# Fitting an antibody to an acidic, loop-rich site

A surface crowded with carboxylates poses a chemical problem. Its charged groups are comfortable in water, and a binder that covers them must make up for the water it displaces. This site, on a bacterial GCN5 family acetyltransferase, also mixes its acids with aromatic and basic side chains, so neighboring patches can call for quite different partners.

The target sequence: MWDEVLEYRVWCSPHRGAPDEADGNDYYFVFETYDAALTYARQAVGAEEPLALVLQREYIDEPEPGQFLHVRDERITEWPVEFLARPRRTDRTIPDFLAPDAPANRLDILRGVAR

The starting antibody Fv: VH: QVQLQESGPGLVKPSETLSLTCTVSGGSMRSSSVYWGWIRQPPGKGLEWIGSIYYNGNTYYNPSLKSRVTISVDTSKNQFSLKMNSMTAADTAVYYCARESRLILPINDPHAVHAFDYWGQGTLVTVSS VL: QSALTQPPSVSGAPGQRVAISCTGSSADVRAGFRVHWYQQLPRTAPKLLIYGNNNRLSGVPDRFSGSQSGTSASLVITGLQPEDEADYFCQSIDRRLKAFVFGTGTKVTVL

Residues are numbered sequentially along each chain, not by an antibody convention, and those marked heavy or light belong to the binder. Every structure and effect described here is a computational prediction, not a measurement. Each mutant is compared with the parent sequence, meaning the best design up to that point.

## 1. Heavy S32V + heavy I104L

Together, heavy S32V + heavy I104L are predicted to stabilize the complex, and the mutant becomes the parent sequence. The starting antibody cannot be placed reliably on the target, so there are no earlier contacts to compare. Now heavy Val32, in CDR-H1, rests against target Leu51, while heavy Leu104, in CDR-H3, meets target Trp11. Both pairings plausibly bury nonpolar surface, but their contributions cannot be separated.

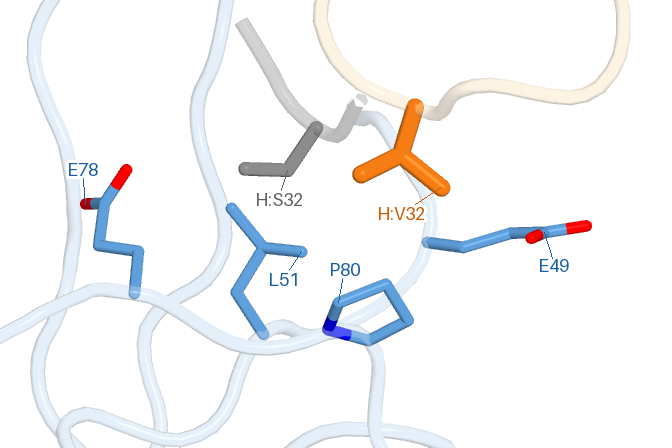
Heavy S32V, with the old side chain in gray, the new one in orange, and target Glu49, Leu51, Glu78 and Pro80 in blue. Dashes in these pictures mark polar contacts in a single prediction; only those that persist from model to model count as bonds in the text.

## 2. Heavy P110R

Predicted binding is stronger with heavy P110R, which is carried forward. At this CDR-H3 position, proline and arginine both lie against target Tyr28. Elsewhere, heavy Val32 gains contact with target Glu78, while heavy Arg102 stops packing against target Asp26 and light Arg95 leaves target Gly24. Arginine may help because its positive charge suits an aromatic ring on an acidic surface, and removing proline may also relax the loop.

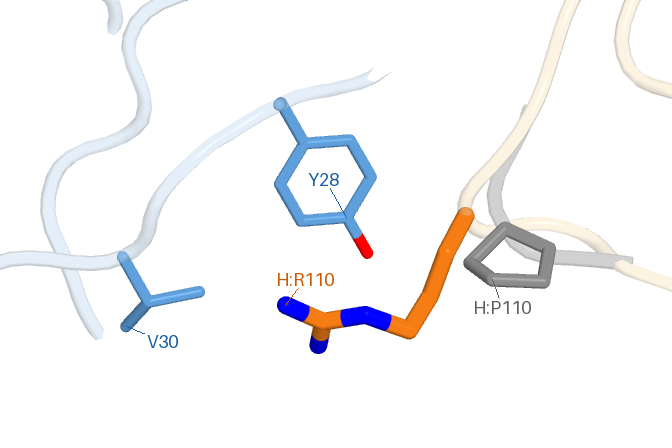
Heavy P110R beside target Tyr28 and Val30.

## 3. Heavy V113S

Heavy V113S is predicted to destabilize the complex and is dropped. The CDR-H3 valine only grazes target Asn25, whereas serine hydrogen-bonds to it. However, heavy His111 loses its packing against that same asparagine, and the salt bridge from heavy Arg30 to target Glu82 disappears. The new hydrogen bond apparently does not repay those losses.

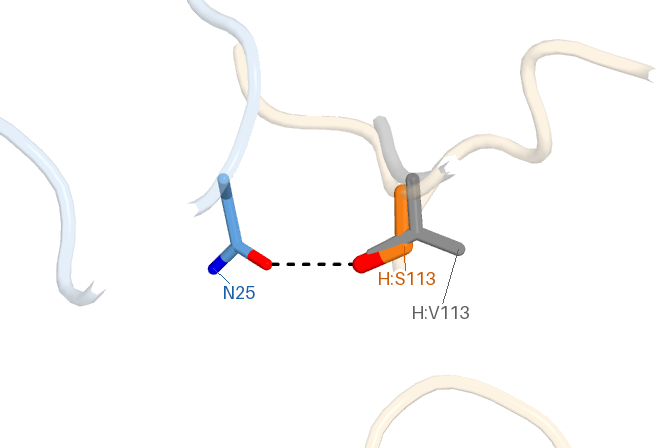
Heavy V113S with target Asn25.

## 4. Heavy Y35K

With heavy Y35K, predicted binding is much weaker, so the parent sequence stays. Heavy Tyr35, in CDR-H1, leans on target Arg16 and hydrogen-bonds to target Glu48. The mutant has no dependable binding geometry to inspect. A likely explanation is that lysine removes a flat ring from the arginine's side and puts a repelling positive charge there.

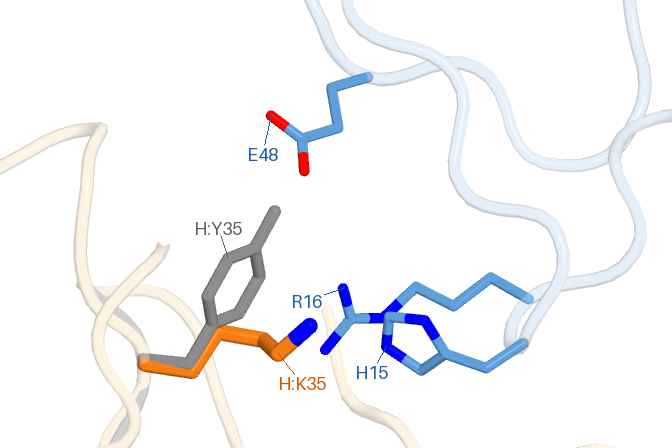
Heavy Y35K laid onto the parent's pose, with target His15, Arg16 and Glu48.

## 5. Heavy R102K

Heavy R102K leaves predicted binding essentially unchanged and is not adopted. Heavy Arg102, in CDR-H3, lies against target Trp11 and forms salt bridges with target Glu48 and Glu78. Lysine keeps the tryptophan contact and the Glu48 bridge. A long, positive side chain seems sufficient here, even without the link to Glu78.

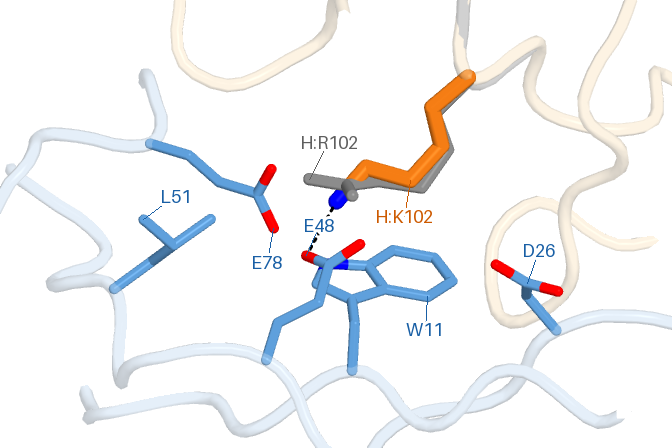
Heavy R102K among target Trp11, Asp26, Glu48, Leu51 and Glu78.

## 6. Heavy V32Y + heavy A112H

The combination heavy V32Y + heavy A112H is predicted to destabilize the complex severely, and neither mutation is kept. In the parent, heavy Val32 nestles among target Leu51, Glu78 and Pro80. Heavy Ala112, in CDR-H3, touches target Trp11 and shares a backbone-to-backbone hydrogen bond with target Asp26. The mutant's placement is too uncertain to assign contacts. Both replacements are bulkier, which suggests crowding, though either could be responsible.

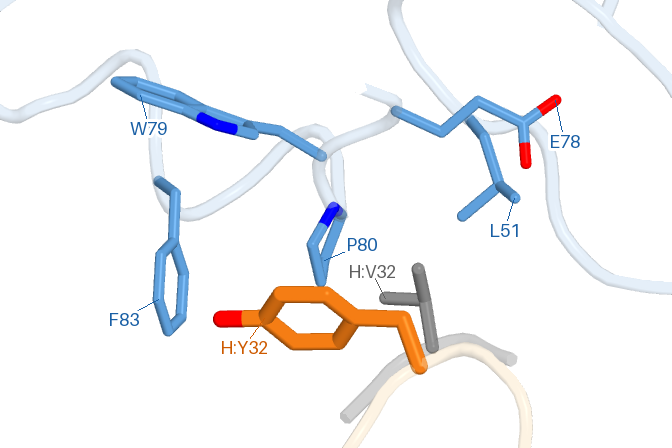
Heavy V32Y with target Leu51, Glu78, Trp79, Pro80 and Phe83.

## 7. Heavy A112S

Predicted binding holds about level with heavy A112S, and alanine stays. Serine preserves both the contact with target Trp11 and the backbone hydrogen bond to target Asp26. Meanwhile, heavy Arg102 trades its salt bridge with target Glu78 for one with Asp26. Another small side chain appears to fit, and the hydrogen bond needs only main-chain atoms.

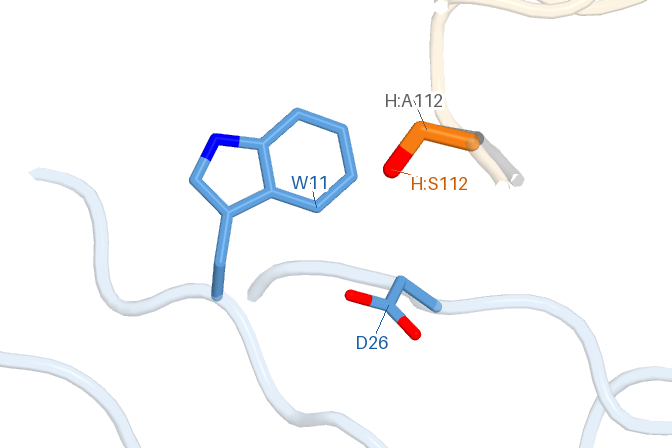
Heavy A112S next to target Trp11 and Asp26.

## 8. Heavy D109S

Heavy D109S makes no appreciable difference to predicted binding and is set aside. Whether aspartate or serine, this CDR-H3 residue merely brushes target Trp11 and Tyr28. Removing a negative charge might seem useful against an acidic target, but this one is probably too peripheral to matter.

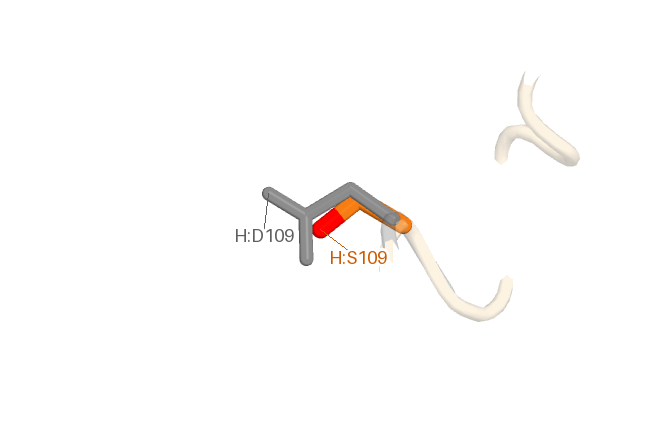
Heavy D109S, with no target residue near enough to be drawn.

## 9. Heavy R110L

Predicted binding is weaker with heavy R110L, so arginine remains. Leucine still sits against target Tyr28, and the contacts alone do not explain the drop. Since arginine outperforms both proline and leucine, its earlier benefit probably goes beyond freeing the backbone. Its charge or its flat guanidinium group may be what counts.

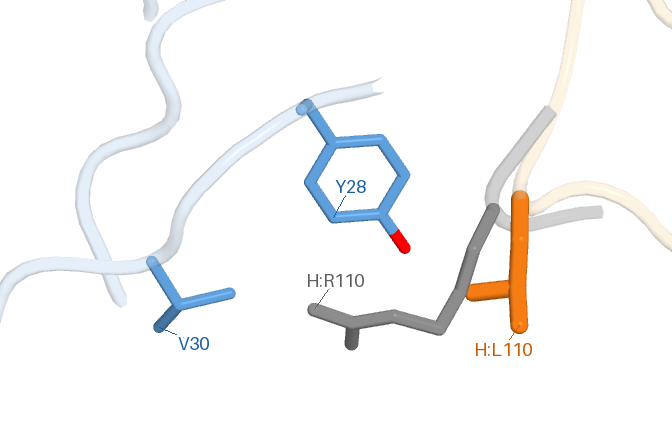
Heavy R110L beside target Tyr28 and Val30.

## 10. Heavy R30V

Heavy R30V is predicted to stabilize the complex and joins the parent sequence. This CDR-H1 position gives up a salt bridge with target Glu82 for nonpolar contact with target Phe83. Exposed salt bridges often earn little because water competes for both partners, so covering the ring may be the better bargain.

More distant shifts could also contribute. Light Arg34 gains a backbone hydrogen bond with target Asp23 but stops packing against target Asn25. Light Ile93 reaches target Gly24, light Arg95 exchanges its salt bridge with target Asp20 for contact with target Pro14, and heavy His111 leaves target Ala22.

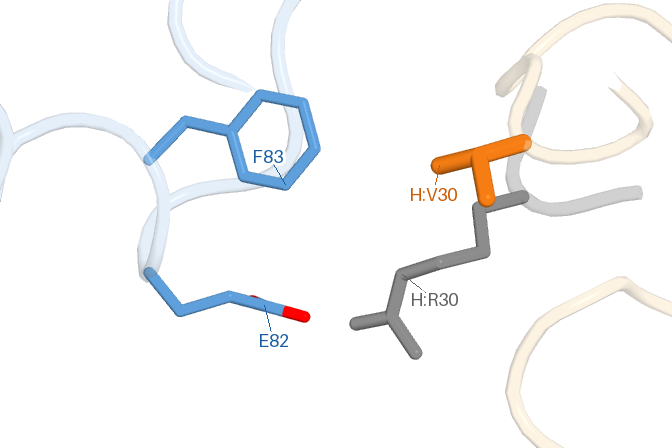
Heavy R30V with target Glu82 and Phe83.

## 11. Heavy R102N

Heavy R102N makes predicted binding far weaker and is discarded. Asparagine hydrogen-bonds to target Asp26 but forfeits arginine's packing against target Trp11 and its salt bridges to target Glu48 and Glu78. Other contacts rearrange too: heavy Val32 loses target Glu78 and Pro80, while heavy Tyr54 picks up target Glu48 and the backbone of Glu49. Given that lysine is tolerated, heavy position 102 seems to need length, positive charge or both.

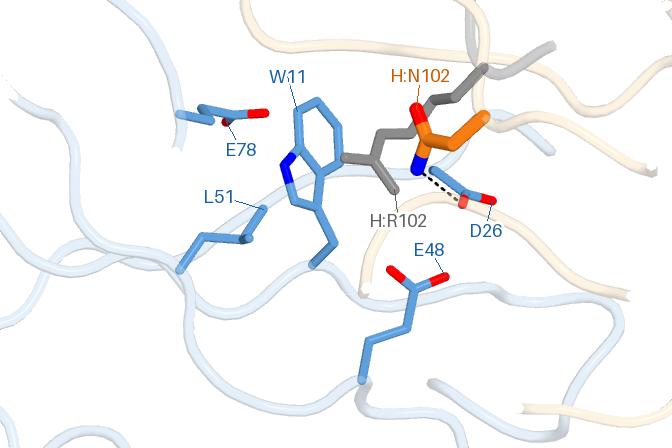
Heavy R102N among target Trp11, Asp26, Glu48, Leu51 and Glu78.

## 12. Heavy Y55W + heavy Y60W

The pair heavy Y55W + heavy Y60W is predicted to destabilize the complex, so both CDR-H2 tyrosines stay. The tryptophans keep the same partners, target Pro80 and Arg16 respectively. Among other shifts, heavy Tyr35 loses a hydrogen bond to target Arg16, and light Arg95 lets go of target Pro14 and Ala18 while regaining its bridge to Asp20. The larger rings may nudge the interface out of its better arrangement, but neither can be singled out.

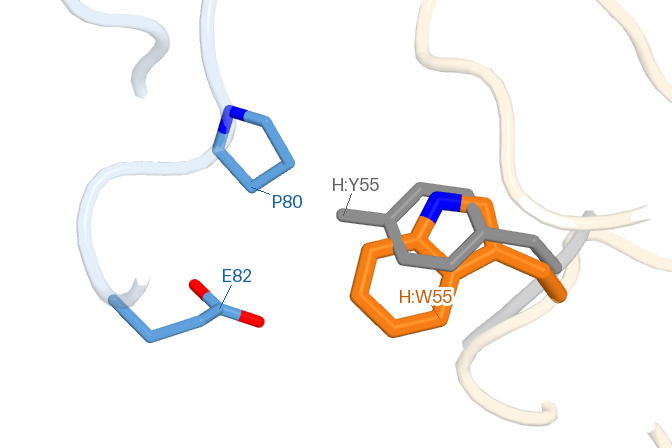
Heavy Y55W near target Pro80 and Glu82.

## 13. Heavy Y35H + heavy N56H + light I93S

Predicted binding is stronger with heavy Y35H + heavy N56H + light I93S, and all three enter the parent sequence. Heavy His35 keeps a ring against target Arg16, though without tyrosine's hydrogen bonds to that residue and target Glu48. In CDR-H2, heavy Asn56 hardly reaches target Glu49, whereas histidine presses against it and hydrogen-bonds to both it and target Glu82. Light Ser93, in CDR-L3, retains isoleucine's contact with target His15 but not Gly24.

Heavy Val32, Tyr54 and Tyr55 also gain packing, while light Phe33 loses some. The new bonds from heavy His56 are an appealing explanation, but the credit belongs to the set.

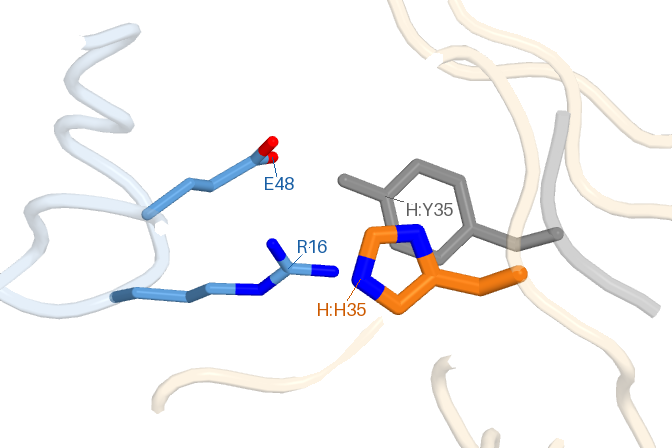
Heavy Y35H with target Arg16 and Glu48.

## 14. Heavy E100Q

Heavy E100Q is predicted to destabilize the complex greatly, and glutamate is retained. Heavy Glu100, in CDR-H3, forms a salt bridge with target Arg16, which glutamine only skims. Heavy Tyr54 also loses contact with target Glu49. Because glutamine is nearly the same size as glutamate, the missing charge is the likeliest cause.

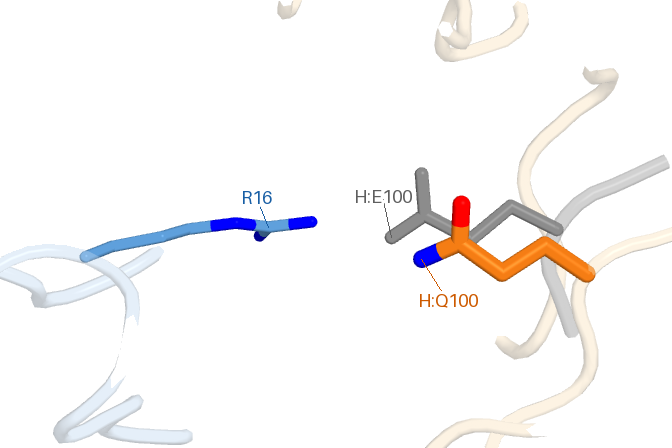
Heavy E100Q beside target Arg16.

## What this target wants

The best design is mutant 13, whose predicted binding is far stronger than that of the starting antibody. It carries heavy R30V + S32V + Y35H + N56H + I104L + P110R, along with light I93S.

Its sequence: VH: QVQLQESGPGLVKPSETLSLTCTVSGGSMVSVSVHWGWIRQPPGKGLEWIGSIYYHGNTYYNPSLKSRVTISVDTSKNQFSLKMNSMTAADTAVYYCARESRLLLPINDRHAVHAFDYWGQGTLVTVSS VL: QSALTQPPSVSGAPGQRVAISCTGSSADVRAGFRVHWYQQLPRTAPKLLIYGNNNRLSGVPDRFSGSQSGTSASLVITGLQPEDEADYFCQSSDRRLKAFVFGTGTKVTVL

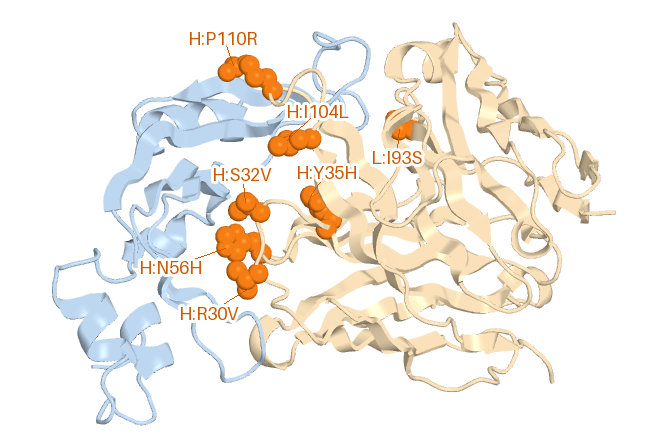
The whole final complex, with the target in pale blue, the binder in pale orange and side chains that differ from the start as orange spheres.

Above all, the predictions favor charges matched to their local partners. Heavy position 102 wants a long, positive side chain, arginine or lysine, that reaches target Trp11 and Glu48. Heavy position 100 wants a carboxylate for target Arg16, even though the site is acidic overall. At heavy position 110, arginine is the preferred partner for target Tyr28.

Around these charges, the predictions favor modest nonpolar side chains: heavy Val30 on target Phe83 and, tested as a pair, heavy Val32 on target Leu51 with heavy Leu104 on target Trp11. A ring suits heavy position 35, and alanine or serine suits heavy position 112. Heavy His56 and light Ser93 are supported only as part of a combination, with the light chain covering the target loop around His15 and Asp23.

The changes to avoid, by these predictions, are neutralizing heavy Glu100, putting a short neutral residue at heavy position 102, and placing lysine at heavy position 35 beside target Arg16. Enlarging heavy positions 32 and 112 together, or 55 and 60 together, is also disfavored. So is serine at heavy position 113, where a new hydrogen bond comes with lost contacts elsewhere.